# Antibody mutations at the surface of Loessnervirus Gp07

The target is Gp07, a Loessnervirus protein, and the sequence here may represent just one domain.

Target sequence: MSRFDCKNKLYRNIDGRLILRQWIEQRSGWEYYLRDYGDNQWYRAGNQLHCEFTCNYQAKLIGINLSNTGL

Starting antibody Fv: VH: QVQLQQSGPRLVRPSQTLSLTCAISGDSVSGELVLWSWIRQSPSRGLEWLGRTFYLNRWRDDYAVSVKSRITVNPDTSRNQFTLQLNSVTPEDTALYYCAREVFNPRGRLFTLDYWGQGTLVTVSS VL: QSALTQPASVSGSPGQSITISCTGTSSNIGRLDGVSWYQQHPDKAPKVLLYEVSKRPSGVSSRFSGSKSGNTASLTISGLQAEDQADYHCSSETDDDKVVFGGGTKLTVL

Co-folded model of the target and the binder:
Amino acid sequence: MSRFDCKNKLYRNIDGRLILRQWIEQRSGWEYYLRDYGDNQWYRAGNQLHCEFTCNYQAKLIGINLSNTGL
Amino acid sequence: QVQLQQSGPRLVRPSQTLSLTCAISGDSVSGELVLWSWIRQSPSRGLEWLGRTFYLNRWRDDYAVSVKSRITVNPDTSRNQFTLQLNSVTPEDTALYYCAREVFNPRGRLFTLDYWGQGTLVTVSS
Amino acid sequence: QSALTQPASVSGSPGQSITISCTGTSSNIGRLDGVSWYQQHPDKAPKVLLYEVSKRPSGVSSRFSGSKSGNTASLTISGLQAEDQADYHCSSETDDDKVVFGGGTKLTVL
């Protein structure tokens, strides 16, 4: 999906954790944030590349263009 | 079974470019869930990861900070191989160089170097 | 100068258990589970023993086990055998998507 169509995408990983990929204009790239089950705050993923692979090959896309991420 | 076969010159003069090739059998350089890495080993510094190339929506690369200004890792899909180029070498670049496969584990969160080439000892000296 | 610290050498007798430590920081081992261990016999390429701290690839003996606590990962070899004499290297993923290695440990089987 093109970055021109959306500013963020929400995924659910098979372990139940949420992954948010956020478009960062000044870097022309995505950053990845995690939210643990039952949590209400996002934190930057320690392994960004692993999150990118996970979103491409494993996690299920469940939303786009979320407005209230606090990011 | 995956096999990695290295080739390239064993002697390089200071200031020149070190170039090595890793030919892949049993897998594809453009394969899903894999990354292709170069590592070197010297008595003084042990194992040192240098960088990688991989296909994820497009060709990507990552390089160790210590060599980022001098290194290039390139895939060659037509020959099913990948190469290392390290510019402006000095005697400190003398090492045993390895290529290796990194795999993304779909059930885990991590990458593993599971297949290694045979190694190429490269000496940098006048 | 290695990003991860290992002892230079360890030794043990056949049948004993030995443990090799690998200490990093919160930017690698402390917060990430991307810890791997490699066995390297003389004049051979490294061979993966463990990944994700404690997982064994197919074909690796259950005598090899791993754990971590805080910033330190450990490789334990039980039932030590002569063929275990080799160099052992740890590695970790980093929080900037790189890979770092320890300095290596020479295991001598007496």

The site is mostly helical and runs from Gp07 Gly46 to Gln58, with Asn13 and Ile14 alongside. It mixes nonpolar and aromatic surfaces (Leu49, Phe53, Tyr57) with polar groups (Asn47, His50, Glu52, Asn56).

HC and LC mark the antibody's heavy and light chains, each numbered sequentially. All structures and binding outcomes here are computed, not measured.

## HC R109E

HC Arg109 rests on Gp07 His50, makes a backbone hydrogen bond to it, and lies near Gp07 Arg17. Does binding survive R109E intact?

Yes, and it is predicted to improve, so this variant becomes the current lead. HC Glu109 forms a salt bridge with Gp07 Arg17 and a backbone hydrogen bond to Gp07 Asn47. Turning repulsion into attraction probably outweighs the loss of the His50 contacts made by HC positions 109 and 110.

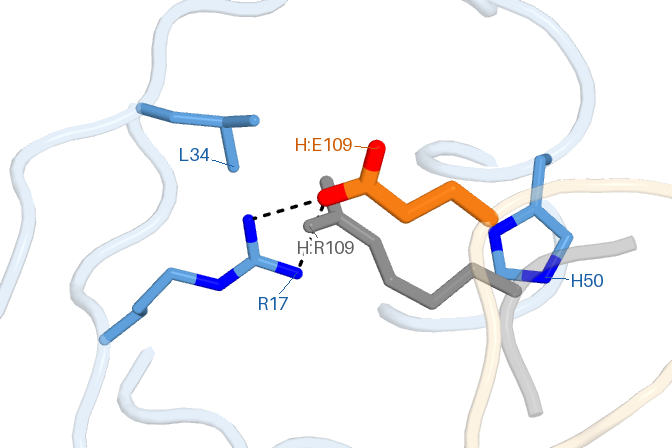
HC R109E with Gp07 Arg17, Leu34 and His50, showing the old side chain in gray, the new in orange and target residues in blue. In every panel, a dashed line is a polar contact in that particular model; the text counts only contacts that most of the models share.

## HC V34S

HC Val34 only grazes Gp07 Phe53. Does V34S compromise binding?

Yes, predicted binding is weaker than the current lead's. The serine has no lasting contact with the target. So little contact is lost that the cause may be indirect, with valine perhaps supporting the shape of CDR-H1.

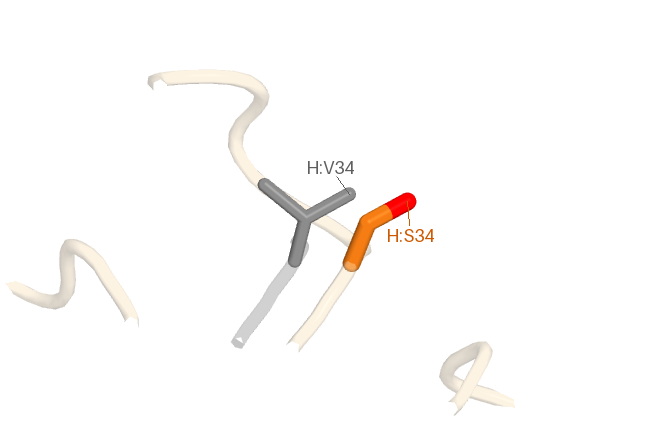
HC V34S, with no target residue near enough to draw.

## HC E109F

HC Glu109 pairs with Gp07 Arg17 and makes a backbone hydrogen bond to Gp07 Asn47. Does the E109F variant gain or lose affinity against the current lead?

It loses predicted affinity. The complex cannot be placed reliably, but phenylalanine has no charge to offer Arg17, which plausibly explains the decline.

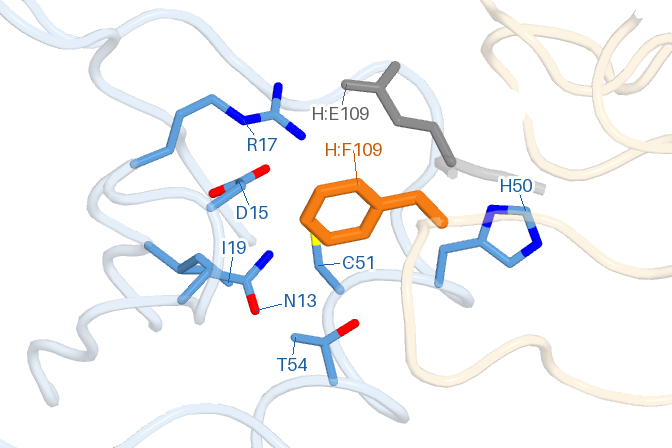
HC E109F among Gp07 residues including Arg17, His50 and Thr54.

## HC F111S

HC Phe111 lies against Gp07 Leu49, His50 and Phe53. What is F111S likely to do to binding?

It is predicted to diminish it sharply. No dependable binding geometry emerges. A small, polar serine probably cannot cover the nonpolar patch that the ring buries.

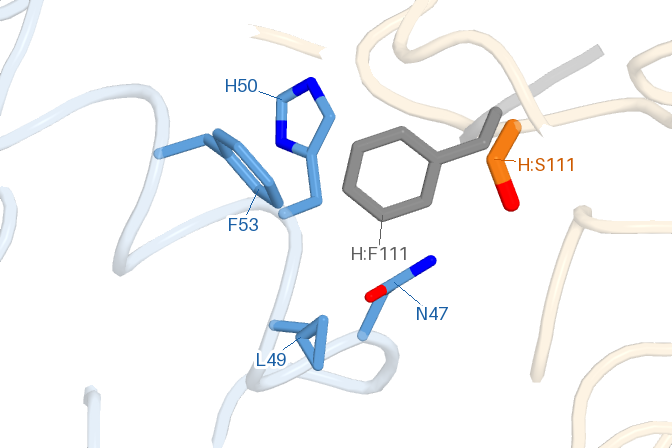
HC F111S with Gp07 Asn47, Leu49, His50 and Phe53.

## HC L33D/G108L

HC Leu33 leans on Gp07 Tyr57, while HC Gly108 makes a backbone hydrogen bond to Gp07 His50. If a variant differs from the current lead only by L33D/G108L, how does its affinity compare?

Its computed affinity is far lower, and its placement is uncertain. Aspartate may suit the aromatic surface poorly, or leucine may strain CDR-H3, but their effects cannot be separated.

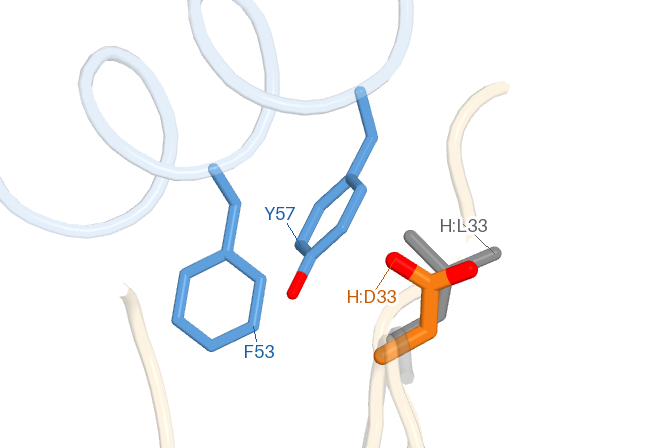
HC L33D with Gp07 Phe53 and Tyr57.

## HC L35M/F54I

HC Leu35 meets Gp07 Phe53, and HC Phe54 covers Gp07 Leu49 and Phe53. What is the net effect of L35M/F54I on binding?

A large net loss is predicted, with no trustworthy model of the new contacts. Both replacements remain hydrophobic, which suggests that shape matters at one or both positions.

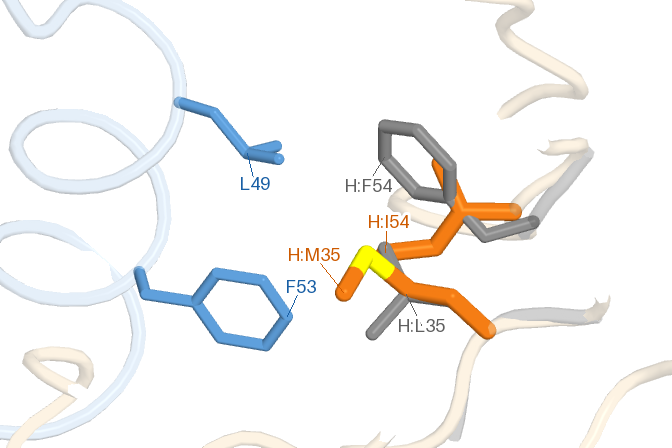
HC L35M/F54I with Gp07 Leu49 and Phe53, the old binder overlaid on the new pose.

## HC E32G/L33E and LC D97N

HC Glu32 and Leu33 both contact Gp07 Tyr57. LC Asp97 sits against Gp07 Gln48 and Leu49 and hydrogen-bonds to their backbone. Does binding survive HC E32G/L33E with LC D97N intact?

Yes, predicted binding is about the same, and the current lead stays. HC Glu33 still lies against Gp07 Tyr57, while HC Gly32 and LC Asn97 keep only faint contacts. A new backbone hydrogen bond from HC Tyr55 to Gp07 Tyr57 may offset the losses.

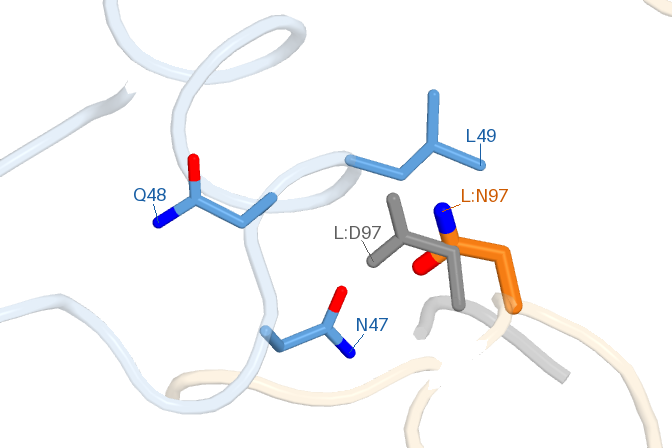
LC D97N with Gp07 Asn47, Gln48 and Leu49.

## LC L32F

LC Leu32 fits against Gp07 Gly46. Does L32F compromise binding?

Yes, severely, according to the prediction. The new contacts are unresolved. Contact with glycine means a close approach to the target's backbone, where a rigid ring may not fit.

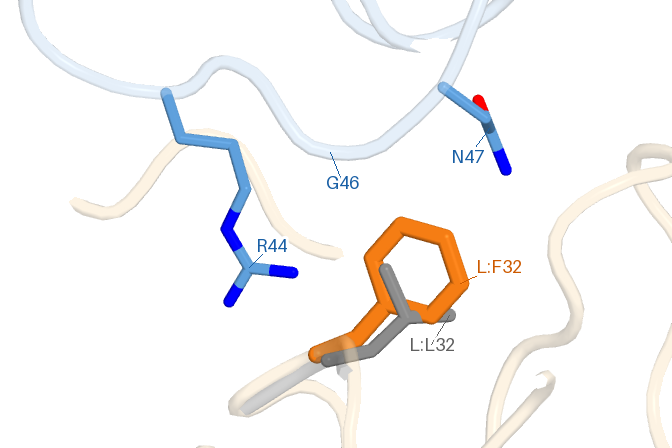
LC L32F with Gp07 Arg44, Gly46 and Asn47, the old binder overlaid on the new pose.

## LC E93L

LC Glu93 hydrogen-bonds to Gp07 Asn47. Does the E93L variant gain or lose affinity against the current lead?

It is expected to lose affinity. Although the model settles on no clear arrangement, a leucine side chain cannot form that hydrogen bond, so a polar group seems useful here.

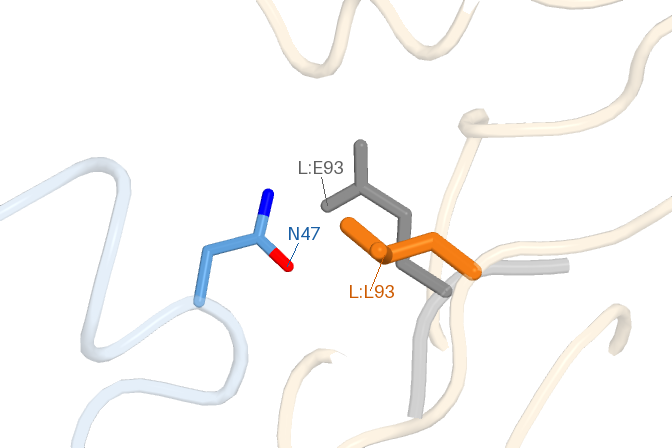
LC E93L with Gp07 Asn47.

## HC E32S/Y55F and LC D33N

HC Glu32 rests on Gp07 Tyr57, HC Tyr55 just brushes it, and LC Asp33 has no consistent target contact. What is HC E32S/Y55F with LC D33N likely to do to binding?

It is predicted to enhance it, and all three mutations join the current lead. Each new residue has much the same contacts as its predecessor, so the contacts do not explain the gain, and no single mutation can take the credit.

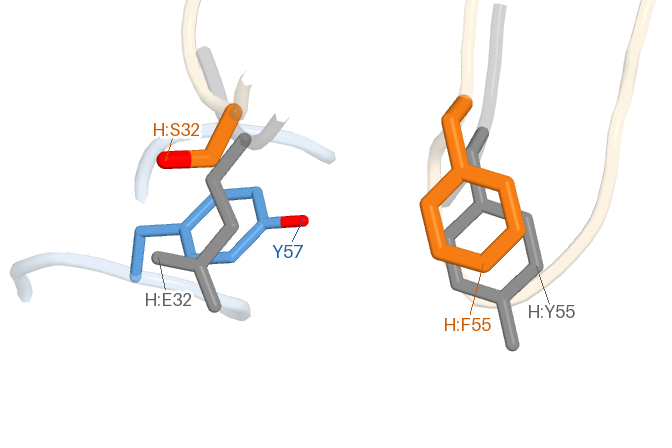
HC E32S/Y55F with Gp07 Tyr57.

## HC G108L and LC T94A/D97P

HC Gly108 bonds through its backbone to Gp07 His50, LC Thr94 skims Gp07 Gly46, and LC Asp97 hydrogen-bonds to the backbone of Gp07 Gln48 and Leu49. Imagine the current lead with HC G108L and LC T94A/D97P. How would its affinity compare?

Modelled affinity is far lower. None of the new residues holds a target contact, and HC Asn105 loses its backbone hydrogen bond to Gp07 His50. HC Pro106 gains packing against Gp07 Gln58, and HC Glu109 bonds to Gp07 Asn13 but nears the like-charged Gp07 Asp15. Lost hydrogen bonds and altered loop shapes may share the blame.

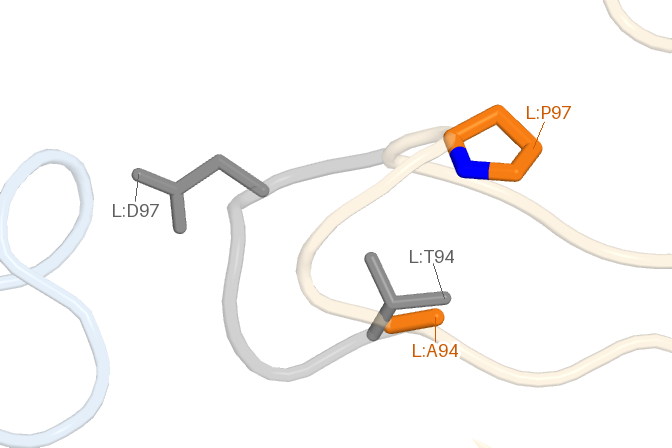
LC T94A/D97P, the old binder overlaid on the new pose, with no target residue in drawing range.

## HC R60Y/N105S and LC E93R

HC Arg60 forms a salt bridge with Gp07 Glu52, HC Asn105 a backbone hydrogen bond to Gp07 His50, and LC Glu93 a hydrogen bond to Gp07 Asn47. What is the net effect of HC R60Y/N105S with LC E93R?

The prediction is a large net loss in binding, without a reliable structure. Removing the salt bridge or reversing the LC charge could each be costly, though this variant alone cannot assign the cause.

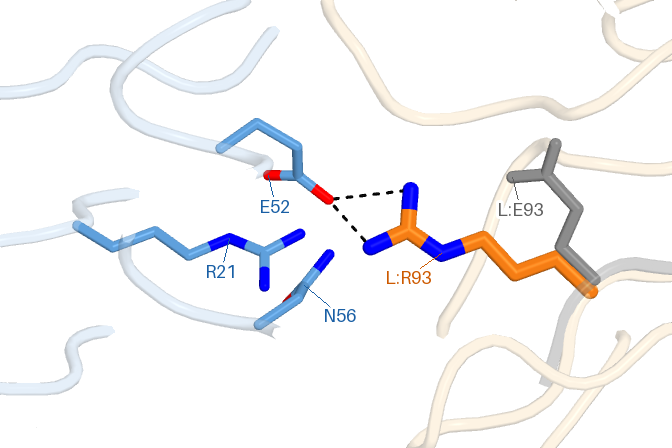
LC E93R with Gp07 Arg21, Glu52 and Asn56, the old binder overlaid on the new pose.

## HC N105S

HC Asn105 reaches Gp07 His50 through a backbone hydrogen bond. Does binding survive N105S alone?

Yes, it is predicted to stay intact, and the current lead is retained. Serine keeps the bond, as suits a backbone interaction, and HC Ser32 gains a backbone hydrogen bond to Gp07 Tyr57. The preceding loss therefore probably stems from HC R60Y, LC E93R or both.

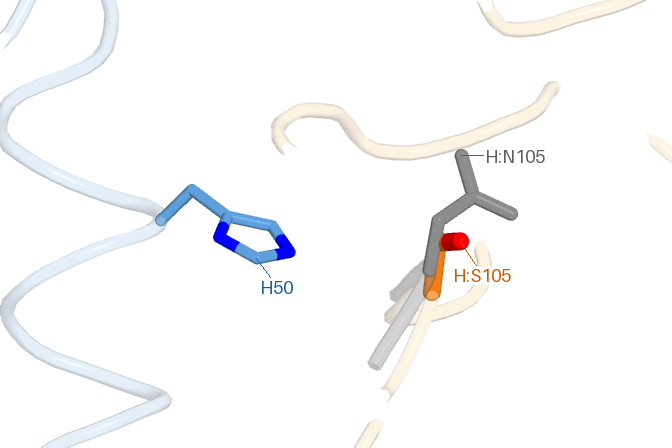
HC N105S with Gp07 His50.

## HC G108S/E109G

HC Gly108 makes a backbone hydrogen bond to Gp07 His50, and HC Glu109 lies against Gp07 Arg17 in a salt bridge. Does the G108S/E109G variant gain or lose affinity?

Its computed affinity falls steeply, and its position on the target is unclear. Glycine at HC 109 removes the charge and may loosen the loop, but the serine's share is unknown.

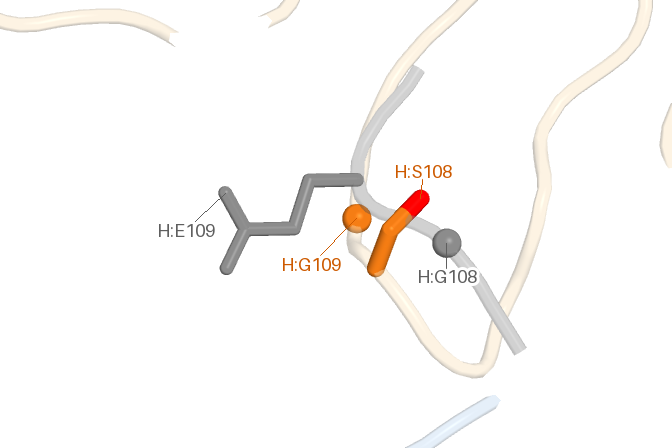
HC G108S/E109G, the old binder overlaid on the new pose, with no target residue in drawing range.

## HC L33I/L35I/L56I

HC Leu33 contacts Gp07 Tyr57, HC Leu35 contacts Gp07 Phe53, and HC Leu56 spans Gp07 Glu52, Phe53, Asn56 and Tyr57. What is L33I/L35I/L56I likely to do to binding?

It is expected to diminish it. HC Ile35 still meets Gp07 Phe53, but HC Ile33 and Ile56 lose Gp07 Tyr57. HC Asn57 also loses its hydrogen bond to Gp07 Asn56, while HC Phe55 gains a backbone bond to Gp07 Tyr57. Isoleucine branches nearer the backbone than leucine and may follow this helix less well.

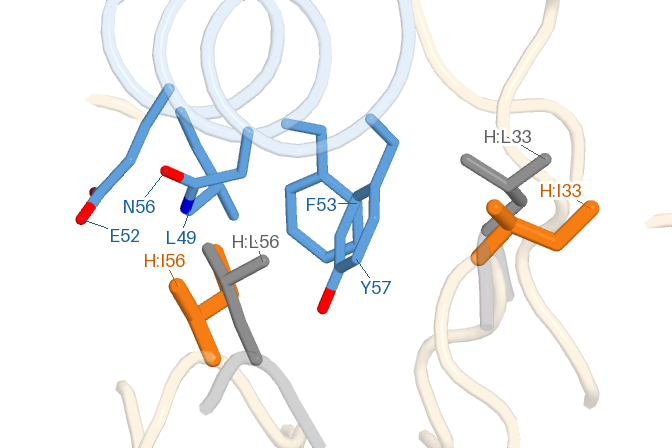
HC L33I/L56I with Gp07 Leu49, Glu52, Phe53, Asn56 and Tyr57.

## HC L56W and LC L32E

HC Leu56 nestles among Gp07 Glu52, Phe53, Asn56 and Tyr57, and LC Leu32 meets Gp07 Gly46. If HC L56W and LC L32E are added to the current lead, how does affinity compare?

Predicted affinity is far lower, and no convincing complex emerges. Tryptophan may be too bulky, or glutamate may be partly buried without a partner.

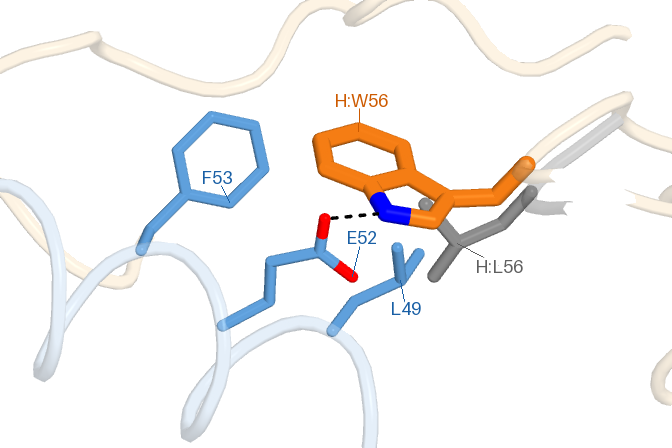
HC L56W with Gp07 Leu49, Glu52 and Phe53, the old binder overlaid on the new pose.

## HC G108S/T112H

HC Gly108 has its backbone hydrogen bond to Gp07 His50, whereas HC Thr112 makes no regular target contact. What is the net effect of G108S/T112H on binding?

A large net gain is predicted, making this variant the current lead. Neither new residue contacts the target consistently. Instead, HC Phe104 moves from Gp07 His50 to Tyr57, and HC Glu109 hydrogen-bonds to Gp07 Asn13 and rests on Gp07 Thr54. HC Asn105 loses its bond to Gp07 His50, and LC Leu32 leaves Gp07 Gly46. The pair may act by reshaping CDR-H3, though neither mutation is tested alone.

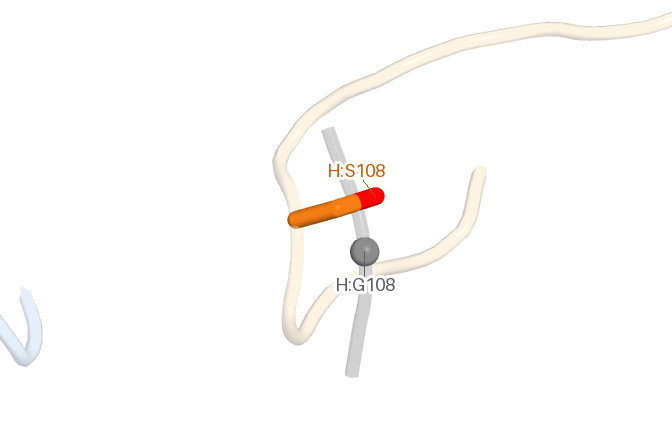
HC G108S, the old binder overlaid on the new pose, with no target residue in drawing range.

## HC L33I/V34S and LC D96S

HC Leu33 lies against Gp07 Tyr57, HC Val34 now has no stable target contact, and LC Asp96 grazes Gp07 Gly46 and Asn47. Does HC L33I/V34S with LC D96S compromise binding?

Yes, predicted binding is greatly compromised, and the contacts are too uncertain to read. V34S is unfavorable alone and L33I appears in another weaker variant, so both are suspects, but D96S is not cleared.

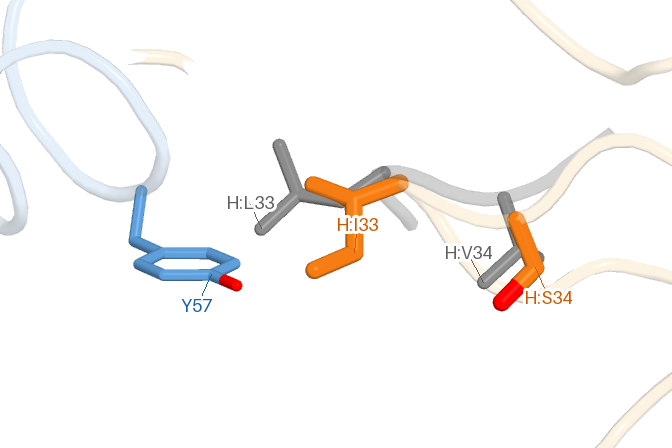
HC L33I/V34S with Gp07 Tyr57, the old binder overlaid on the new pose.

## The resulting design and what Gp07 favors

The best design carries HC E32S/Y55F/G108S/R109E/T112H and LC D33N. Its predicted binding is far better than the starting antibody's, and its interface is modelled with moderate confidence.

Final sequence: VH: QVQLQQSGPRLVRPSQTLSLTCAISGDSVSGSLVLWSWIRQSPSRGLEWLGRTFFLNRWRDDYAVSVKSRITVNPDTSRNQFTLQLNSVTPEDTALYYCAREVFNPRSELFHLDYWGQGTLVTVSS VL: QSALTQPASVSGSPGQSITISCTGTSSNIGRLNGVSWYQQHPDKAPKVLLYEVSKRPSGVSSRFSGSKSGNTASLTISGLQAEDQADYHCSSETDDDKVVFGGGTKLTVL

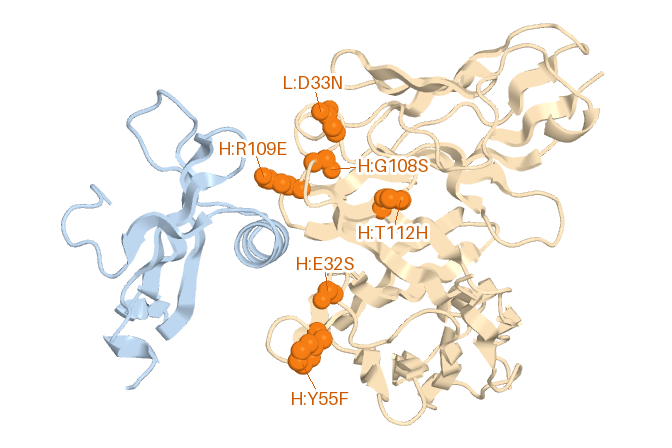
The final complex, with Gp07 in pale blue, the antibody in pale orange and side chains that differ from the start as orange spheres.

The predictions favor a closely fitted hydrophobic surface over Gp07 Leu49, Phe53 and Tyr57, supplied by phenylalanines at HC 54, 104 and 111 and leucines at HC 33, 35 and 56. Among these, only HC Phe111 is tested by itself.

Around that core, they favor complementary polar groups. Glutamate outperforms arginine and phenylalanine at HC 109. It first pairs with Gp07 Arg17, but in the final model it hydrogen-bonds to Gp07 Asn13 and Gln58. In that model HC Arg60 pairs with Gp07 Glu52, LC Glu93 bonds to Gp07 His50, and LC Asp97 engages the target backbone from Gln48 to His50, although asparagine is tolerated there in one combination. Serine at HC 108 with histidine at HC 112 appears to help indirectly.

The predictions argue against a positive charge beside Gp07 Arg17, serine at HC 34 or 111, phenylalanine at LC 32 and leucine at LC 93. On the less direct evidence of combined mutations, they also discourage leucine at HC 108 and changes to the shape of the hydrophobic core, even conservative ones.